Side-chain swaps in a nanobody against a DUF4164 family protein

The surface covered by the nanobody was almost entirely helical, a strip of hydrophobic side chains and an exposed glycine bordered by glutamates and arginines. It belonged to a DUF4164 family protein from Hyphomicrobiales, and the sequence used may be a single domain of that protein. The structures here were predicted and the binding outcomes inferred from them, with nothing measured.

Target sequence: MGQTERRDTLLARRLDLVATVSALTSEAQRLNQKLSGIEMDVLRLELEIGRSGANAQLVRDLHEAEESAAALRHACTTCEERIAAAEGDIDDVDRSLAETGN

Starting nanobody: QVQLQESGGGLVQAGGSLRVSCAASGRIDYIVTVAWFRQAPGKEREFLAAMNRRGTILYGDSVRGRFTISRDYAKNSVDLQLDGLRPEDTAVYYCAAFVRGPDGSLVDIEIYWGQGTQVTVSS

Predicted structure:
Amino acid sequence: MGQTERRDTLLARRLDLVATVSALTSEAQRLNQKLSGIEMDVLRLELEIGRSGANAQLVRDLHEAEESAAALRHACTTCEERIAAAEGDIDDVDRSLAETGN
Amino acid sequence: QVQLQESGGGLVQAGGSLRVSCAASGRIDYIVTVAWFRQAPGKEREFLAAMNRRGTILYGDSVRGRFTISRDYAKNSVDLQLDGLRPEDTAVYYCAAFVRGPDGSLVDIEIYWGQGTQVTVSS
Repeated sequence: MGQTERRDTLLARRLDLVATVSALTSEAQRLNQKLSGIEMDVLRLELEIGRSGANAQLVRDLHEAEESAAALRHACTTCEERIAAAEGDIDDVDRSLAETGN
Repeated sequence: QVQLQESGGGLVQAGGSLRVSCAASGRIDYIVTVAWFRQAPGKEREFLAAMNRRGTILYGDSVRGRFTISRDYAKNSVDLQLDGLRPEDTAVYYCAAFVRGPDGSLVDIEIYWGQGTQVTVSS
């Protein structure tokens, strides 16, 4: 009763963790694509300000693009941290599963 | 204060290649972007390529596919590889560093220019 039910519980948890890693990996890819686009906007604005001088519109546009980039970088880092945590939990489950094999 | 040193210019036959390099010294921590421009006699200075410290790259329309910007970490330089050179590529090639203010102020971006390196393409 306990050994089979415990193993089934561990396998179910492992499946959930793998699904979590998969979802977070997909989200990280989406965030990185958005970040790449925003980073190009920042680069274009920096070039324009350097060549033509700042004005109120360019300063606002650069500020907004930089805030968006910072938010996306933070979100990417959060995804990476959650992936690492879930992968650590998978390792813990795999150790527990190895123990139940005998 | 940022100082820029271009190198790698010279005379080359049409169809040839050159690599121009830009080394920066001084207050380089505040450089947000290094860019390459060129100016032929009687023409306006033309944007060729730029790279920021995160590796984002932008190319000018006229040179896409022929010129490649890259970072050489051993030389601590930003290089522009010039391939498939034509006589109309003859120009002075300038490196430019785009620099934010001393404490990272966002509103002013200053350009520091190198003195330029001559590229001459003979037919």

Residues are numbered sequentially along each chain, not by an antibody scheme. In the starting model, the binder's CDR1 and CDR2 lay over the end of the strip around target Met40 and Leu43. CDR3 covered target Leu47, Ile49 and Gly50, and its Arg100 formed salt bridges with target Glu46 and Glu66. From the binder's framework, Phe37 and Phe47 reached target Arg51 and Leu47, respectively. A script chose the swaps, and each step was built on and compared with the best design so far, called the reference.

Step 1 gave the binder N52V and R54D, both in CDR2, and it was predicted to bind the target far worse. Binder Asn52 had only grazed target Glu39 and Leu43, while Arg54 had rested against target Arg73 despite their shared positive charge. An aspartate might have been expected to suit Arg73, but it could also have been repelled by Glu39, and the valine removed a polar amide from the loop. The variant could not be placed on the target with confidence, so neither swap could be singled out. Both were dropped.

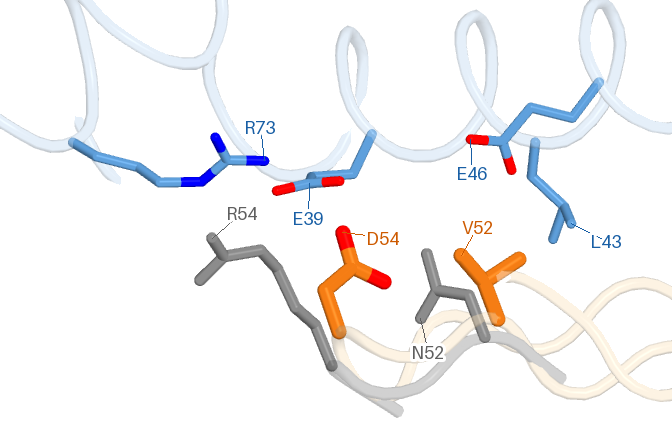
R54D and N52V laid onto the earlier pose, with old side chains in gray, new ones in orange, and target Glu39, Leu43, Glu46 and Arg73 in blue. Throughout, dashed lines are the polar contacts of just the one model drawn; a bond that most other predictions lack is treated as absent in the text.

In step 2, with T56V and I57T in CDR2, the modelled complex held about as well as before. Binder Thr56 had sat against target Glu39, Met40 and Leu43. Valine, similar in shape but lacking the hydroxyl, kept Glu39 and Met40 and let go of Leu43. Position 57 only brushed Met40 and Leu43 as either isoleucine or threonine, and binder Arg54 picked up a contact with Glu39. These small shifts gave no net benefit, and the starting design remained the reference.

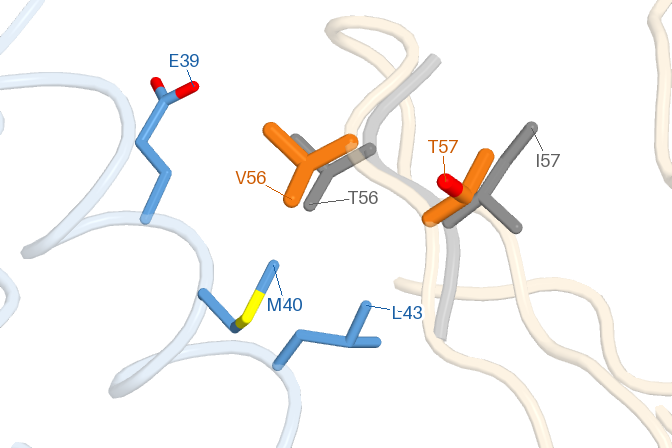
T56V and I57T beside target Glu39, Met40 and Leu43.

Step 3 put I57T and G101Y on the binder; predicted affinity increased relative to the reference. Thr57 stayed at the margin of target Met40 and Leu43, and position 101 in CDR3 made no lasting contact as glycine or tyrosine. Binder Thr33 even lost its hydrogen bond to target Glu46. The contacts did not explain the gain. Replacing a flexible glycine may have steadied CDR3, but neither swap was tested alone. Both were carried forward.

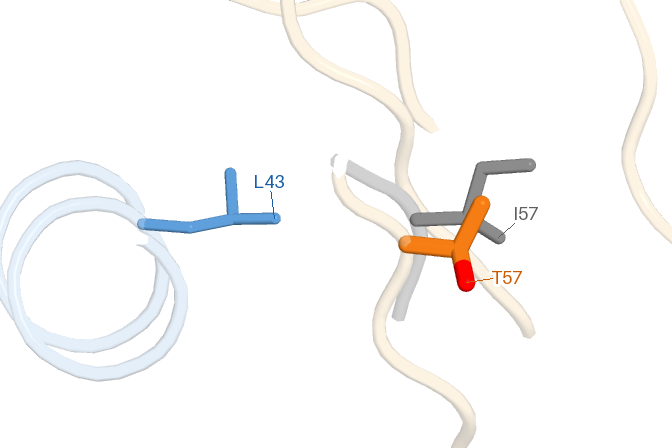
I57T beside target Leu43.

Step 4 was R54I with F98Y, and the predicted outcome was a loss of affinity. In the new reference, binder Arg54 formed a salt bridge with target Glu39 while still lying against Arg73. Isoleucine kept only an uncharged contact with Glu39. In CDR3, Phe98 had covered target Leu47, Gly50 and Arg51, whereas tyrosine touched Glu46 and no longer Arg51. Binder Phe37 and Ile111 also lost Arg51, although the Thr33 hydrogen bond to Glu46 returned. Losing either the salt bridge or the packing around Arg51 could have accounted for the decline, and neither swap was kept.

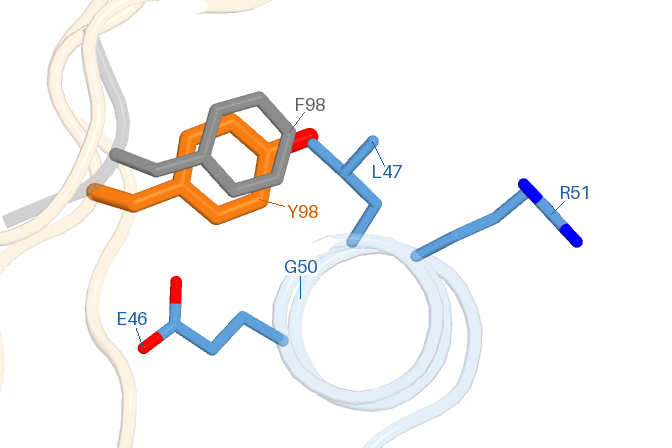
F98Y among target Glu46, Leu47, Gly50 and Arg51.

With A35I in step 5, the reference was predicted to be by far the better binder. Ala35, at the end of the binder's CDR1, had no steady contact with the target, yet the isoleucine variant had no reliable bound arrangement. A plausible reading was that the small side chain left room for neighbouring residues to fit against the helix, and a bulky branched one crowded them. Alanine stayed.

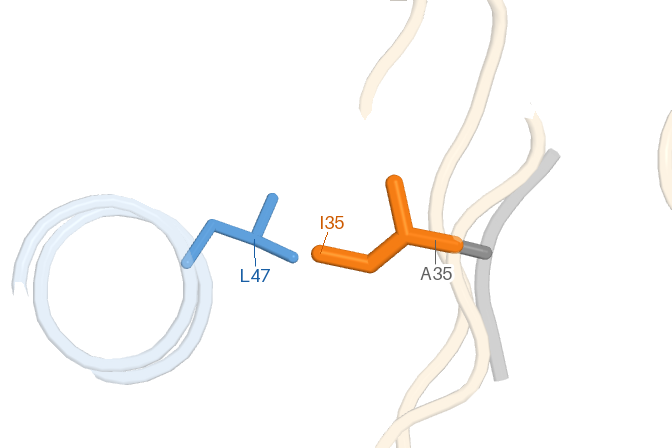
A35I laid onto the earlier pose, near target Leu47.

Given V34I and T56V in step 6, the binder was expected to bind the target better. Position 34 in CDR1 did not engage the target with either side chain. Val56 behaved as in step 2, lying on target Glu39 and Met40 and giving up Leu43. No new contact accounted for the improvement. The larger isoleucine may have filled space within the nanobody, or valine may have suited the methionine better in this background, but the two effects could not be separated. This variant became the reference.

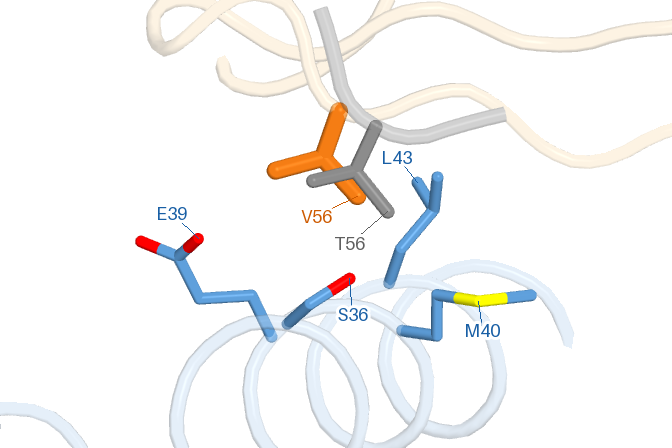
T56V with target Ser36, Glu39, Met40 and Leu43.

Owing to V32Q and R100T in step 7, the modelled complex weakened sharply. Binder Val32 in CDR1 had leaned on target Glu46, and Arg100 in CDR3 had paired with both Glu46 and Glu66. Threonine is too short to span those carboxylates and has no charge to offer them, while glutamine put a longer, polar group in place of the compact valine. No dependable pose emerged. Loss of the salt bridges seemed the likelier cause, though the paired swaps left that unproven, and both were discarded.

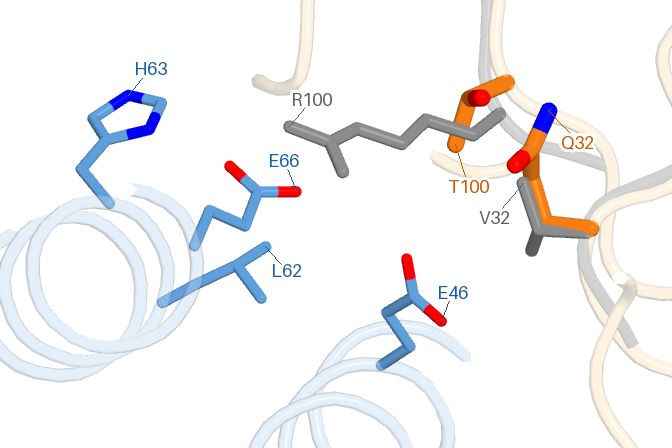
R100T and V32Q laid onto the earlier pose, with target Glu46, Leu62, His63 and Glu66.

Step 8 put T33I on the binder; computed affinity rose above that of the reference. In CDR1, Thr33 had been touching only target Leu43, without its original hydrogen bond. Isoleucine reached across Leu43, Glu46 and Leu47. Nearby, binder Val56 regained Leu43 and Leu58 gained Met40. The two target leucines lie one helical turn apart and form a continuous nonpolar patch, which a larger hydrophobic side chain probably covered better than threonine could. This gain belonged to a single swap, and T33I was carried forward.

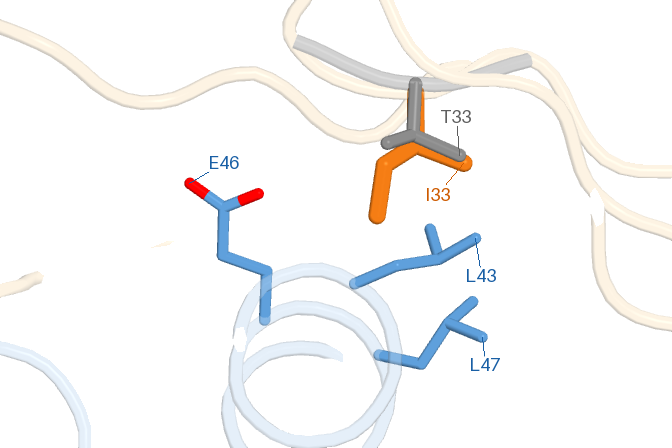
T33I against target Leu43, Glu46 and Leu47.

Step 9 was N52D, and the predicted outcome was a large loss of affinity. Binder Asn52 made only a glancing contact with target Leu43, but the aspartate variant could not be positioned convincingly. Since the two side chains are nearly the same size, the neutral amide appeared to matter, perhaps through hydrogen bonds that shaped CDR2. That would also fit the valine result in step 1. A negative charge near target Glu39 may have added a further penalty. Asparagine was retained.

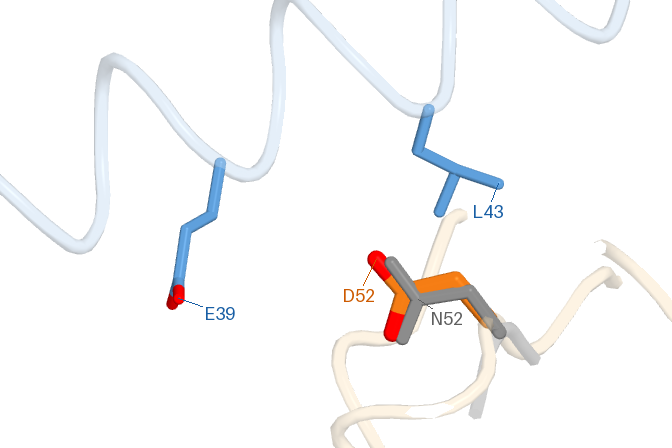
N52D laid onto the earlier pose, near target Glu39 and Leu43.

With I109Y in step 10, the reference was expected to remain the better binder. Ile109 in the binder's CDR3 had fitted against target Glu46, Ile49 and Gly50. Tyrosine kept those contacts and added a hydrogen bond to Glu46. Elsewhere, however, binder Val32 lost Glu46, Val56 lost Leu43 and Leu58 lost Met40. The larger ring may have shifted the nanobody enough to loosen CDR1 and CDR2, at a cost the new bond did not repay. The swap was not kept.

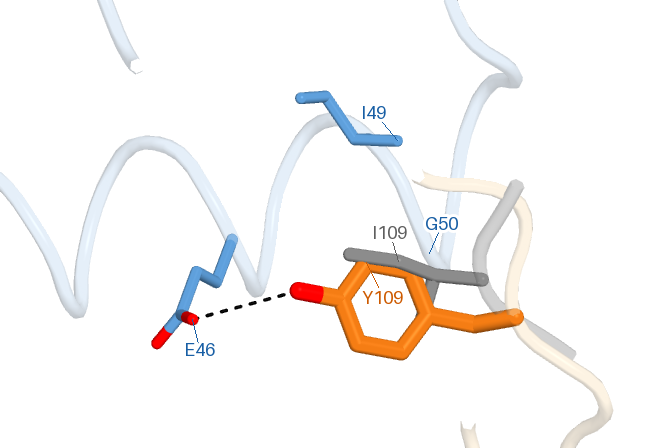
I109Y against target Glu46, Ile49 and Gly50.

Given L106Y in step 11, the binder was predicted to bind much as before. Neither leucine nor tyrosine at this CDR3 position held a steady contact with the target, so the ring presumably had room but nothing useful to do. The reference was unchanged.

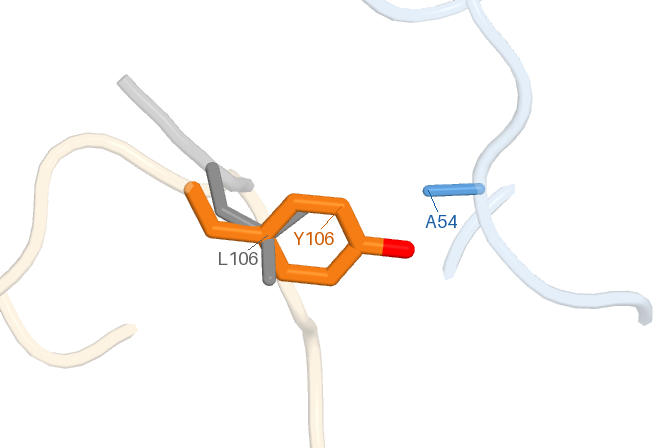
L106Y near target Ala54.

Owing to N52D and P102D in step 12, the computed complex became much weaker. Binder Pro102 in CDR3 had no regular contact with the target, and Asn52 had just skimmed target Leu43. The variant found no credible pose. N52D had done the same by itself, so little could be learned about replacing the proline, and the pair was dropped.

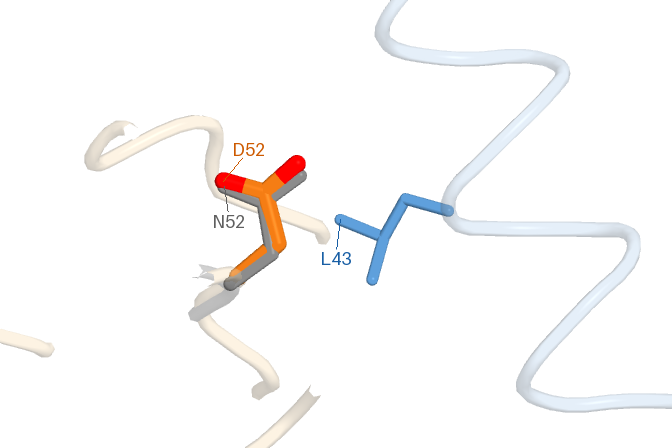
N52D laid onto the earlier pose, beside target Leu43.

Step 13 put N52D and D103G on the binder; predicted affinity fell far below that of the reference. Asp103, also in CDR3, had not been engaging the target. Removing it offset the negative charge added at position 52, yet the binding pose was again uncertain. This suggested a local problem at position 52 rather than one of overall charge. Neither swap was kept.

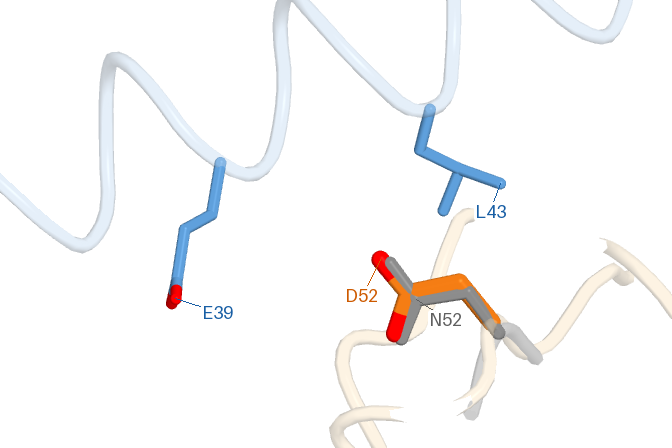
N52D laid onto the earlier pose, with target Glu39 and Leu43.

Step 14 was Y30L with N52D, and the predicted outcome was a steep loss of affinity. Binder Tyr30 in CDR1 had no persistent contact with the target. As with the other variants carrying Asp52, no trustworthy complex was obtained, which masked any effect of the leucine. The reference stood.

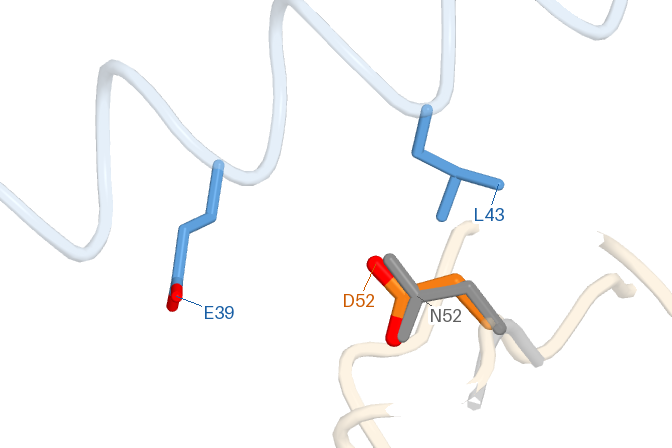
N52D laid onto the earlier pose, next to target Glu39 and Leu43.

With Y30L and D103G in step 15, the reference was predicted to be the better binder. Neither position touched the target steadily before or after, but the interface rearranged. Binder Leu106 gained target Leu62 and Val107 gained Ala54, while Val32 lost Glu46, Leu58 lost Met40, and Arg100 lost its salt bridge to Glu66. A glycine could have loosened CDR3 and let it settle differently, though this step alone could not assign the effect. Both swaps were set aside.

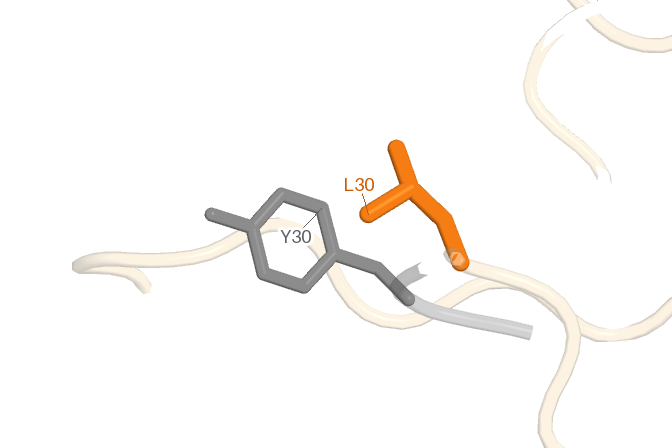
Y30L, with no target residue close enough to be drawn.

Given S105T in step 16, the binder was expected to bind about as well as the reference. Ser105 in CDR3 had lightly touched target Val59 and His63, and threonine made no steady contact. Those marginal contacts apparently contributed little, and serine stayed.

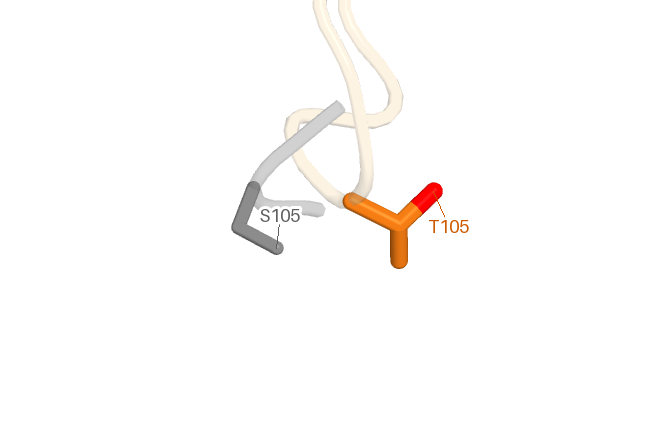
S105T, with no target residue near enough to appear.

In step 17, with Y30L alone, the modelled complex held much as before. Leucine, like tyrosine, made no lasting contact with the target. This pointed to D103G as the likelier source of the loss in step 15, either by itself or in combination with Y30L. The swap was not adopted.

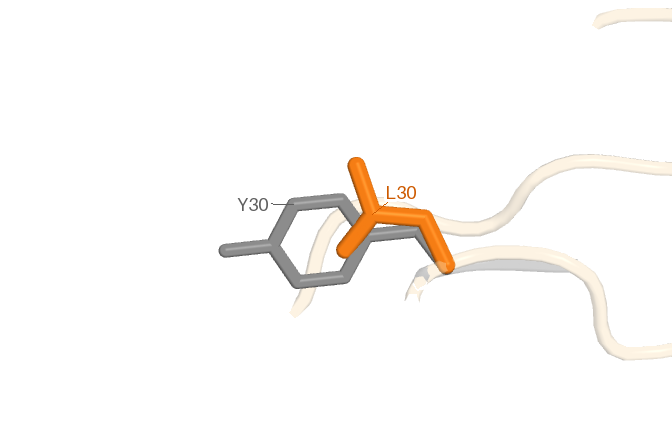
Y30L, shown without target residues because none lay close enough.

The best design overall was the reference from step 8, carrying T33I, V34I, T56V, I57T and G101Y. It was predicted to bind far better than the starting nanobody, although confidence in its modelled interface was only moderate.

Final nanobody: QVQLQESGGGLVQAGGSLRVSCAASGRIDYIVIIAWFRQAPGKEREFLAAMNRRGVTLYGDSVRGRFTISRDYAKNSVDLQLDGLRPEDTAVYYCAAFVRYPDGSLVDIEIYWGQGTQVTVSS

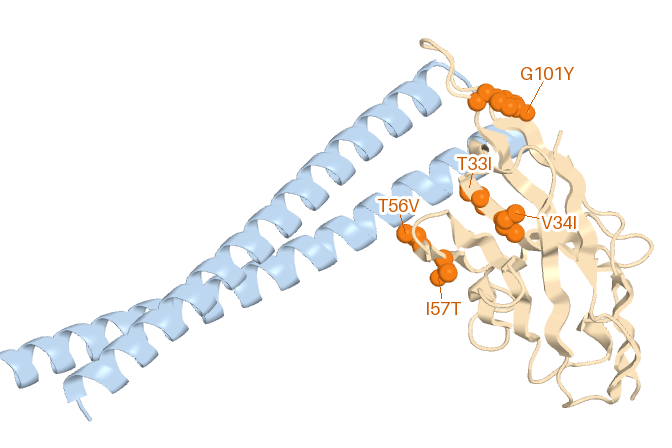
The whole final complex, with the target in pale blue, the binder in pale orange and the side chains that differ from the start as orange spheres.

Against this target, the predictions favored nonpolar cover along the helix. The clearest case was isoleucine at binder position 33, spanning target Leu43, Glu46 and Leu47. Binder Val56 and Leu58 covered target Met40 and Leu43, Phe47 and Ala50 met Leu47, and Phe37, Phe98 and Ile111 lay against Arg51. Compact hydrophobic residues at binder positions 32, 107 and 109 completed the surface around target Glu46, Ile49 and Val59. The favored designs also kept a long, positive side chain, Arg100, between target Glu46 and Glu66, and retained Arg54 despite its closeness to target Arg73, although neither arginine was swapped alone. Ile34, Thr57 and Tyr101 arrived in favorable pairs, without individual credit.

The predictions disfavored replacing binder Asn52, especially with aspartate, enlarging Ala35 to isoleucine, placing tyrosine at 109, and probably placing glycine at 103. A hydrogen bond to target Glu46 was not worth having when packing was lost elsewhere. Binder positions 30, 105 and 106 tolerated the swaps tried, but Ala35 and Asn52 showed that a residue with little or no target contact could still matter greatly to predicted binding.